Client: My target is a bacterial pyridoxamine 5'-phosphate oxidase N-terminal domain-containing protein.

Its sequence is: MTDIDALTNKSKKVIDTIEYIDLATITEDGKPWNSPLWFVRDDKYNLYFYSPKYTQHSENIRNNGNGFVVIYDSRAPEGTGFGVYMTVEVKELNTVSEVDEALKWVYKKKKKKRTPQEFLGNSPRRIYKVTPKEAWVNDAELKNGFYLDYRIPIKLT

My starting minibinder, 63 residues long, is: GFEDLTEEELEDIIEDSEQFVREYSEMARNGTFPPRQRKMFARMARDAAEHAEEVKEELRKAR

Modelled complex:
């Protein structure tokens, strides 16, 4: 039996140390599309990234906000892998209020400052909010003499 | 808003937008990309140039 609280804490550490998500989105004609994206999180484990507004994943998101996120250490030695898996809803932020809130997290460093106008209107960039729905970890442990690789539900909030 | 930014912060935004213009303009001319993608790059470059001009106008107001 796995301790869900311990796995949840381990998942949060992965989210806090790995700098990129792999975001799956769906093209208008129903095909998968994956994008590795630098991200930050807020205190409720929503994720944020920004992109040029006419990238393929930006267009996919505007058409269908359902997605899937994997976060994992691609350099982890074989057999030691641990990943965070989430169904998500992804929204292109389109109001000053939404963007202003996201900027608190995206530009947490004090060296650069941006306003919502940098991600709205004529700006070529947008900010996206990724809201986790269901989350899992995979576990690759030796159990009862067998190597098991399975997904365990967790709650990030 | 722009009115909450210093002149240095506005200049940083202008430089960032102008770098975006240069990068996407180059990609728009790069024949290794499909024509549809090159049109998208050109549109992004035009949008960035318009944004840079908006910020330059705000900088002029601040001076």
């Amino acid at each position: 039996m796995t301790d869900i609280d311990a796995l949840t804490n381990k998942s949060k550490k992965v989210i806090d140390t790995i700098e990129y998500i792999d975001l799956a989105t769906i093209t208008e004609d129903g095909k998968p599309w994956n994008s590795p994206l630098w991200f930050v999180r807020d205190d409720k484990y929503n994720l944020y990234f920004y992109s040029p507004k006419y990238t393929q994943h930006s267009e996919n998101i505007r058409n269908n906000g359902n997605g899937f996120v994997v976060i994992y250490d691609s350099r982890a030695p074989e057999g030691t892998g641990f990943g965070v898996y989430m169904t998500v809803e992804v929204k292109e932020l389109n109001t000053v209020s939404e963007v202003d809130e996201a900027l608190k997290w995206v530009y947490k460093k004090k060296k650069k400052k941006r306003t919502p106008q940098e991600f709205l209107g004529n700006s070529p960039r947008r900010i996206y909010k990724v809201t986790p729905k269901e989350a899992w970890v995979n576990d690759a442990e030796l159990k009862n003499g067998f190597y098991l690789d399975y997904r365990i539900p967790i709650k990030l909030t | 808003g722009f009115e909450d930014l210093t002149e240095e912060e506005l200049e940083d935004i202008i430089e960032d937008s102008e770098q975006f213009v240069r990068e996407y303009s180059e990609m728009a001319r790069n024949g290794t990309f499909p024509p549809r993608q090159r049109k998208m790059f050109a549109r992004m470059a035009r949008d960035a140039a318009e944004h840079a001009e908006e910020v330059k106008e705000e900088l002029r107001k601040a001076r």

How does it sit on the target?

Consultant: The binder has two helices, and the predictions give it no reliable placement. Every structure and outcome here is computed rather than measured.

Client: Take I13V and D16K in the binder's first helix, with E50S in the second. None of the original residues has a dependable partner. What happens to binding in this variant?

Consultant: It is predicted to go down. The placement is still uncertain, so contacts cannot explain the loss, and no single mutation can be blamed.

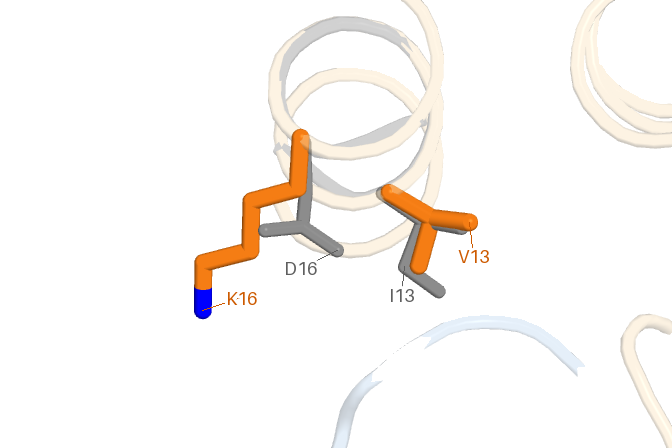
I13V and D16K, with the earlier binder laid onto the new pose, old side chains gray and new ones orange; target residues, blue in close-ups, are too distant to draw. Each close-up shows one of several predicted models, with close polar atoms joined by dashes; the discussion ignores those that don't recur across predictions.

Client: S17R and F20Y change two first-helix residues, also without established contacts. Which binds more tightly, this variant or the starting design?

Consultant: The starting design, by prediction, so it remains the current lead. The variant adds a positive charge and a ring hydroxyl but finds no settled position, leaving the cause open.

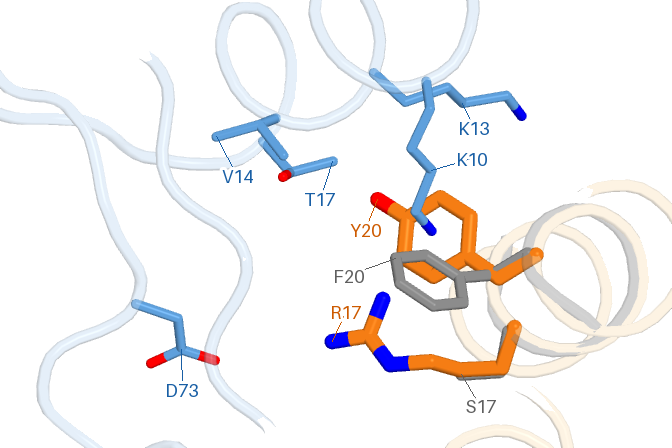
F20Y and S17R with target K10, K13, V14, T17 and D73, the earlier binder laid onto the new pose.

Client: Binder E50 has no defined partner either. Is binding preserved, improved or reduced following E50T?

Consultant: Preserved, in the prediction. Removing this negative charge leaves the docking unresolved, and the mutation is not kept.

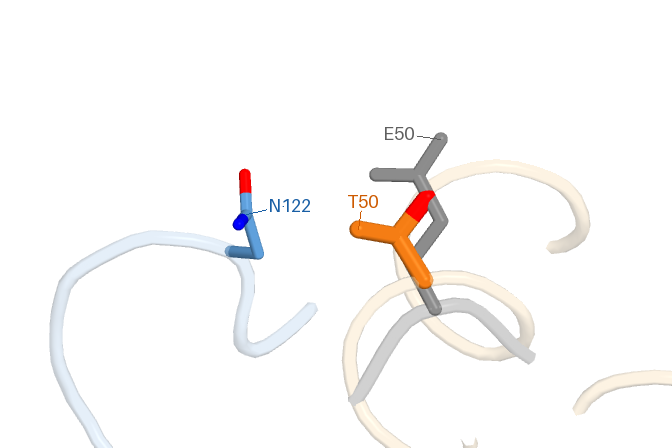
E50T with target N122.

Client: R36K swaps one positive residue for another in the second helix, where contacts are still undetermined. Does the variant lose or gain affinity?

Consultant: Neither gain nor loss is predicted. The lysine makes no lasting contact with the target, and the current lead stays.

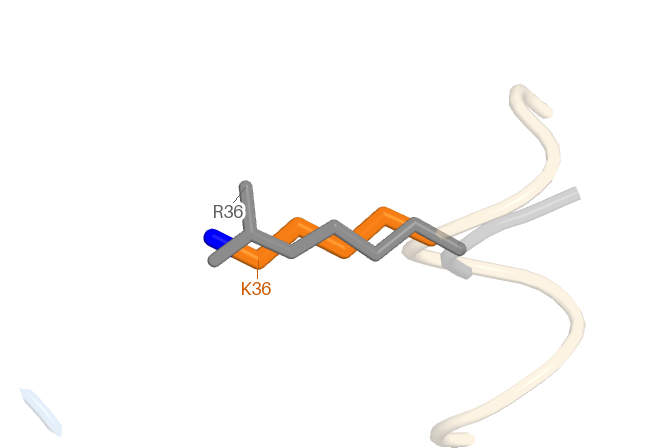
R36K, with no target residue near enough to draw.

Client: Binder V55, late in the second helix, has no contact I can rely on. Does V55R strengthen binding?

Consultant: No, predicted binding gets weaker. A long, charged side chain might disturb packing between the binder's helices, but without a trustworthy placement that is a guess.

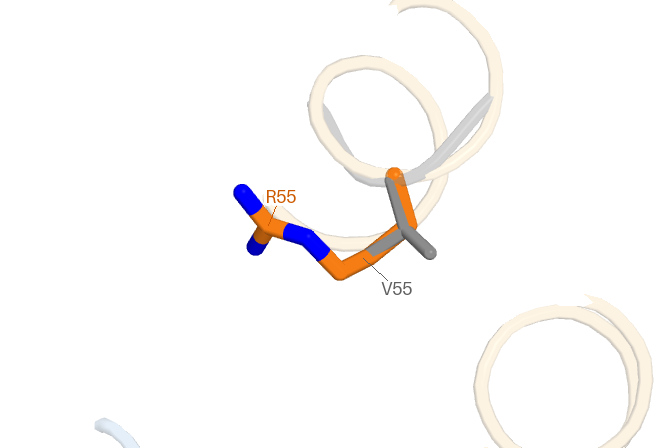
V55R, with the earlier binder laid onto the new pose and no target residue in drawing range.

Client: D47S and H51F lie a turn apart on the second helix, at positions with no clear partners. What happens to binding?

Consultant: It is predicted to go up, and this variant becomes the current lead, now with a defined placement. Binder S47 hydrogen-bonds to target K53 and the backbone of target N122, and rests against target P124. Binder F51 lies across target E118, N122, S123 and P124. A small hydroxyl probably fits close to this target loop while the phenyl ring covers its surface, though the two contributions cannot be separated.

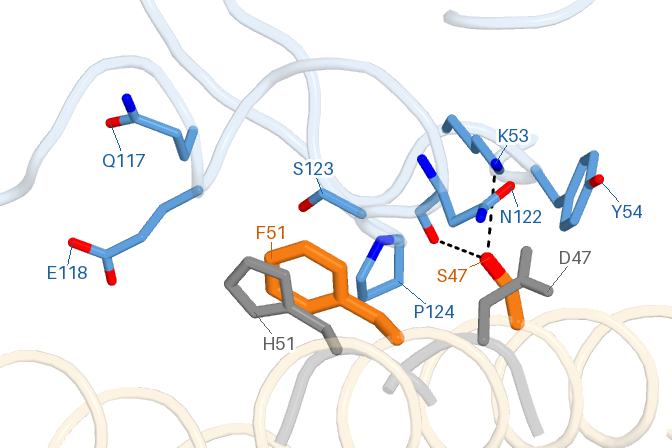
H51F and D47S with target K53, Y54, Q117, E118, N122, S123 and P124.

Client: Binder Y24, in the first helix, only grazes target P52. Which binds more tightly, the Y24V variant or the current lead?

Consultant: The current lead is predicted to. With valine, the placement becomes uncertain again. So light a contact hardly explains that; perhaps the tyrosine supports neighboring binder side chains, or valine suits the helix less well.

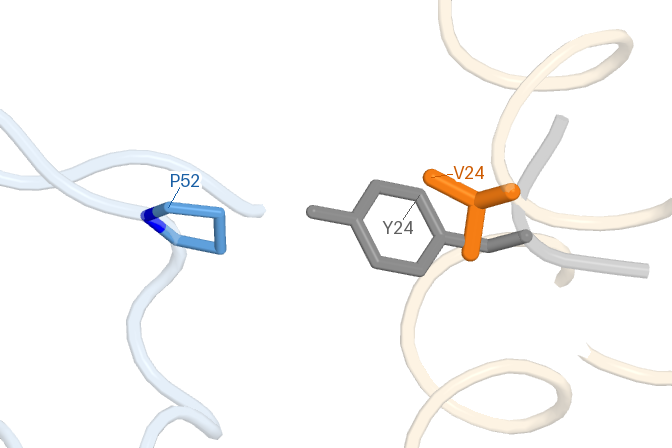
Y24V with target P52.

Client: Now combine F2L, R36K and M40D. In the binder's opening loop, F2 rests on target Q117. In its second helix, R36 brushes target Q56, and M40 lies against target Y54 and T55. Is binding preserved, improved or reduced?

Consultant: Improved, by prediction, and all three carry forward. Binder L2 still meets target Q117, and binder K36 forms a salt bridge with target E59. Binder D40 touches target Y54 but sits near the like charge of E59. Elsewhere, binder E50 gains contact with target N122, binder R43 loses its bridge to target E59, and binder M44 leaves target T55. The new bridge may help, but R36K alone makes little difference in the starting design, and no one mutation earns the credit.

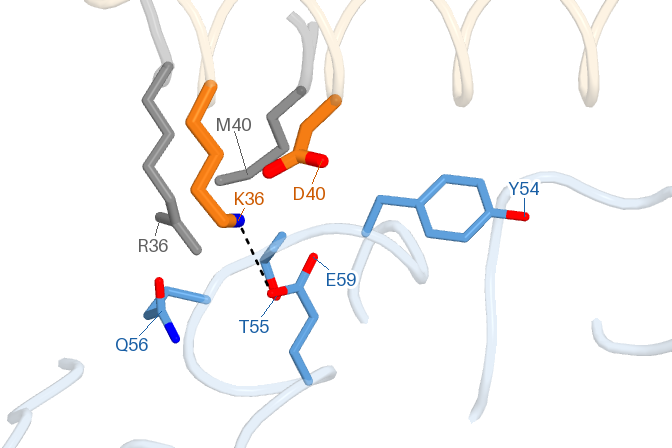
M40D and R36K with target Y54, T55, Q56 and E59.

Client: Binder L5, in the opening loop, leans on target T115. Does the L5T variant lose or gain affinity?

Consultant: Neither, as modelled. The shorter threonine only skims target T115, suggesting that close packing here matters little. The current lead keeps its leucine.

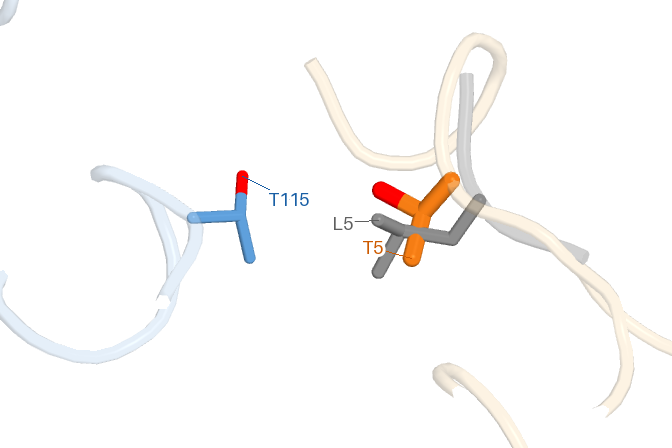
L5T with target T115.

Client: In the same loop, binder L2 sits against target Q117. Does L2K strengthen binding?

Consultant: No, binding is expected to weaken. Lysine finds no stable partner, although binder E54 now touches target N122 and binder E58 hydrogen-bonds to target Q117. Phenylalanine and leucine both hold the contact from position 2, so a hydrophobic side chain seems to suit it.

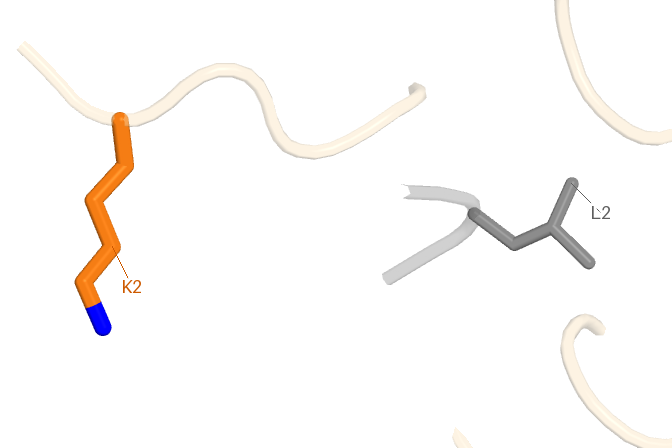
L2K, with the earlier binder laid onto the new pose and no target residue close enough to show.

Client: Binder D12, in the first helix, makes only glancing contact with target K112. What happens to binding in the D12K variant?

Consultant: It likely goes down, according to the prediction. The binder docks differently, with its new lysine against target N122. Repulsion from target K112 may disfavor the previous arrangement.

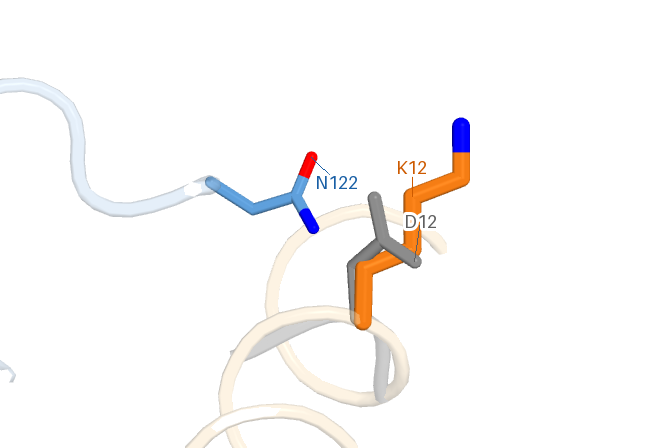
D12K with target N122, the earlier binder laid onto the new pose.

Client: Binder E9, also in the first helix, has no persistent target contact. Which binds more tightly, the E9Q variant or the current lead?

Consultant: The variant is predicted to, and it becomes the current lead. Glutamine has no steady partner either, but binder D16 gains a salt bridge with target R114 while coming near the negative target E118. Any benefit of removing the charge appears indirect.

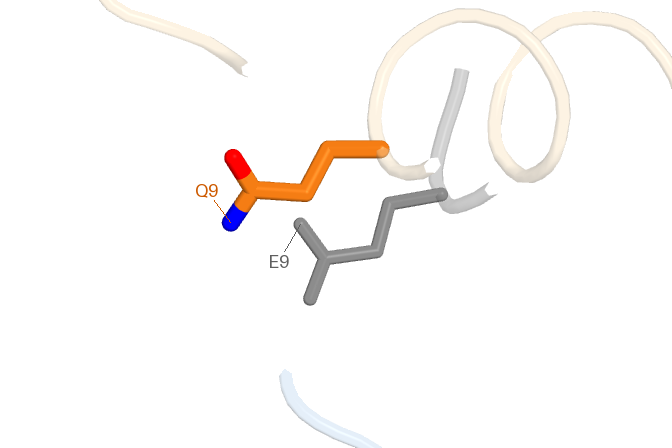
E9Q, with no target residue within drawing distance.

Client: Consider I13A, D40A and R43W together. Binder I13 rests on target E118, binder D40 lies near the like-charged target E59, and binder R43 lies against target Y54. Is binding preserved, improved or reduced?

Consultant: Greatly reduced, in the prediction, and the binder loses its reliable placement. Shrinking position 13 or putting a bulky ring at 43 could outweigh any relief from repulsion at 40, but this variant cannot tell those effects apart.

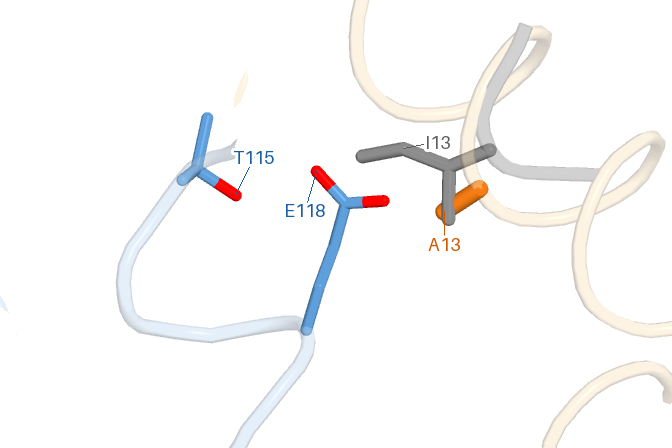
I13A with target T115 and E118.

Client: What about F20L with E54R? Binder F20 nestles against target P52, P124 and R125, while binder E54, in the second helix, hydrogen-bonds to target N122. Does the variant lose or gain affinity?

Consultant: It loses a great deal of predicted affinity, and no convincing docking remains. Leucine may cover the two prolines less well than a flat ring, and the charge reversal may break the hydrogen bond. Either or both could be responsible.

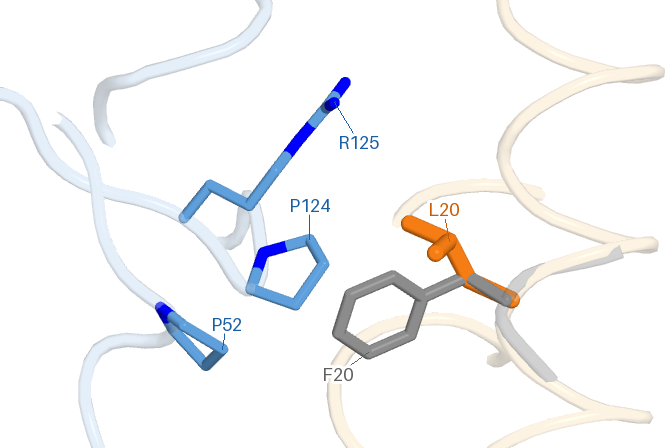
F20L with target P52, P124 and R125.

Client: Another variant combines F20Y, R43I and E54P. The original residues meet the target's P52, P124 and R125 patch, its Y54 and its N122, respectively. Does this strengthen binding?

Consultant: No, modelled binding gets far weaker, with an unresolved placement. Proline lacks the backbone hydrogen-bond donor that a helix relies on and may distort the second helix, but three interface positions change at once, so the cause is unclear.

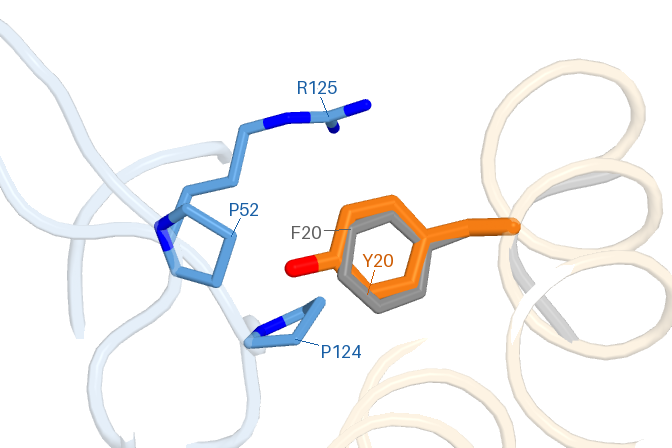
F20Y with target P52, P124 and R125, the variant laid onto the earlier design's pose.

Client: Take F20Y alone, adding just a hydroxyl to the ring that touches target P52, P124 and R125. What happens to binding?

Consultant: It is predicted to fall sharply. The tyrosine touches and hydrogen-bonds to target R125 but leaves both prolines. Binder D16 loses its salt bridge with target R125 and gains one with target K112. This mutation alone is enough for a large loss, probably because the snug, largely nonpolar site cannot take a hydroxyl without rearranging.

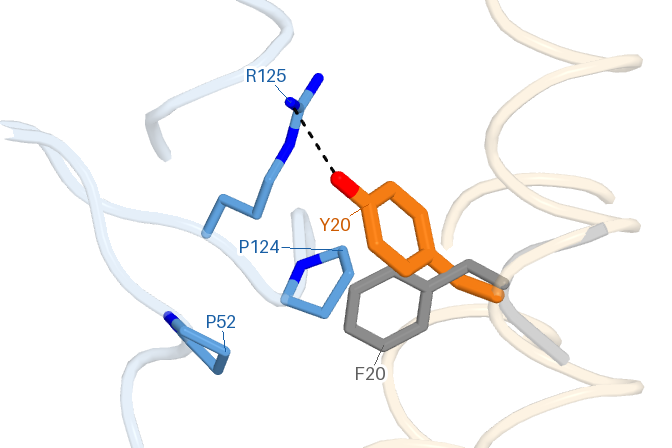
F20Y with target P52, P124 and R125.

Client: Binder R43 lies against target Y54. Which binds more tightly, the R43Y variant or the current lead?

Consultant: The current lead, by a wide predicted margin. The variant has no dependable placement. Arginine's flexible reach, or its positive charge near binder D40 and target E59, may be what matters. That also fits the tryptophan and isoleucine variants, though they carry other mutations.

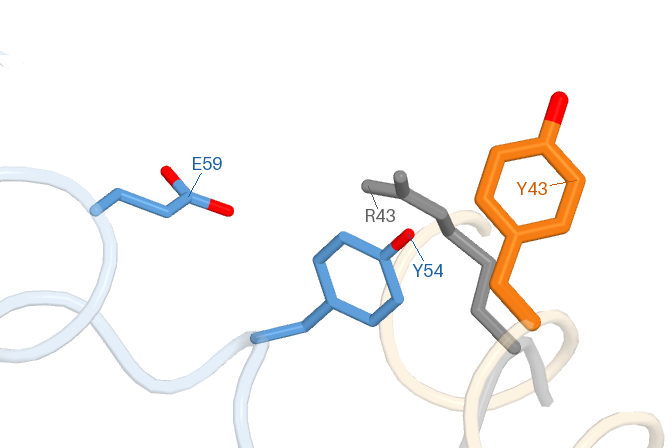
R43Y with target Y54 and E59.

Client: Next are L5V, K36Y and S47N together. Binder L5 touches target T115, and binder K36 bridges to target E59. Binder S47 hydrogen-bonds to the target's K53 and N122 backbone and touches its P124. Is binding preserved, improved or reduced?

Consultant: Much reduced, as computed. The valine meets target Q117, and the tyrosine has no lasting partner. The asparagine keeps the backbone bond and touches target Y54, but loses target K53 and P124. Binder F51 trades target Q117 for P124, binder D16 loses its bridge to target R125, and binder D40 no longer sits near target E59. The lost polar pairings plausibly contribute, but no mutation is isolated.

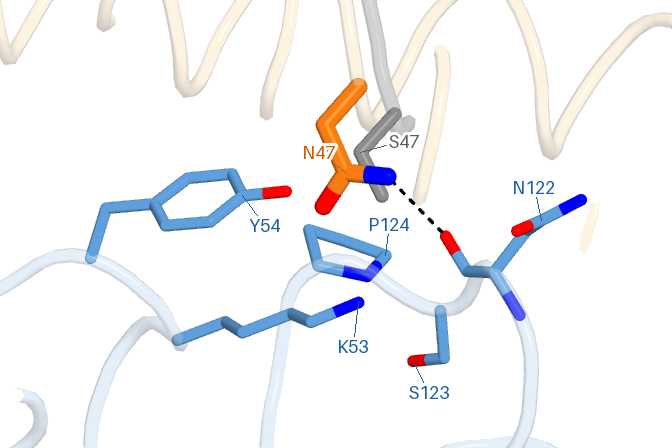
S47N with target K53, Y54, N122, S123 and P124.

Client: Binder M44, in the second helix, contacts target P52 and Y54. Does the M44L variant lose or gain affinity?

Consultant: It gains predicted affinity and becomes the current lead. Leucine keeps both contacts and adds target P124, while binder D40 regains contact with target Y54. The branched side chain probably fills the space between these target rings better than methionine.

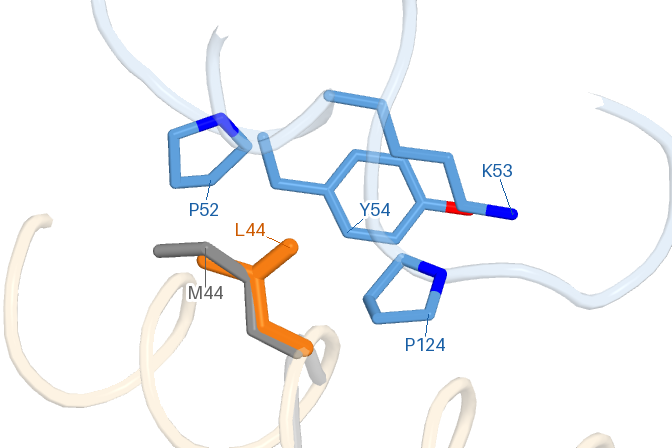
M44L with target P52, K53, Y54 and P124.

Client: Which design is best overall?

Consultant: The one carrying F2L, E9Q, R36K, M40D, M44L, D47S and H51F. It is predicted to bind far better than the start, with a confidently modelled interface.

Its sequence is: GLEDLTEEQLEDIIEDSEQFVREYSEMARNGTFPPKQRKDFARLARSAAEFAEEVKEELRKAR

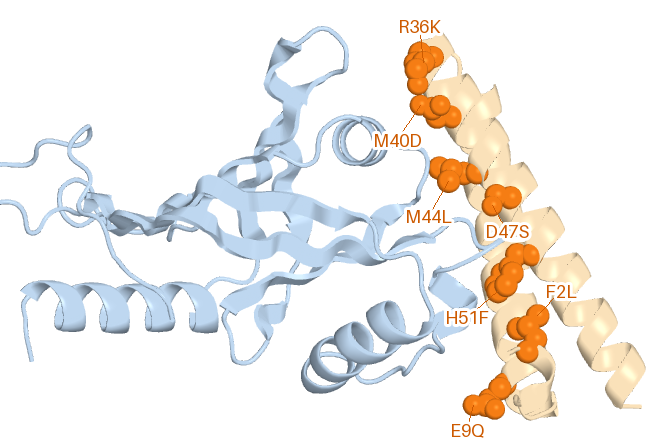
The whole final complex, with the target pale blue, the binder pale orange and side chains that differ from the start as orange spheres.

Client: What does this target want from a binder?

Consultant: The predictions favor a nonpolar center over target P52, Y54 and P124, supplied by binder F20 and L44, with binder A48 also against P124 and binder R43 along Y54. Beside it, they favor a small hydrogen-bonding serine at binder position 47 together with phenylalanine at 51, which covers target Q117, E118, N122 and S123.

Around that center, they favor complementary charges: binder D12 with target K112, binder D16 with target R114 and R125, and binder K36 with target E59. Binder E50 and E54 meet target N122, while hydrophobic binder L2 and I13 rest on target Q117 and E118, respectively. Several of these contacts are never isolated by a single mutation, so their individual worth is uncertain. Binder position 5 tolerates threonine, and position 9 does better with glutamine than glutamate despite having no steady contact.

On the binder, the predictions argue most strongly against tyrosine at 20 or 43, and also against lysine at 2 or 12 and valine at 24. They favor keeping the close packing over the two target prolines, even where a substitution offers a new hydrogen bond.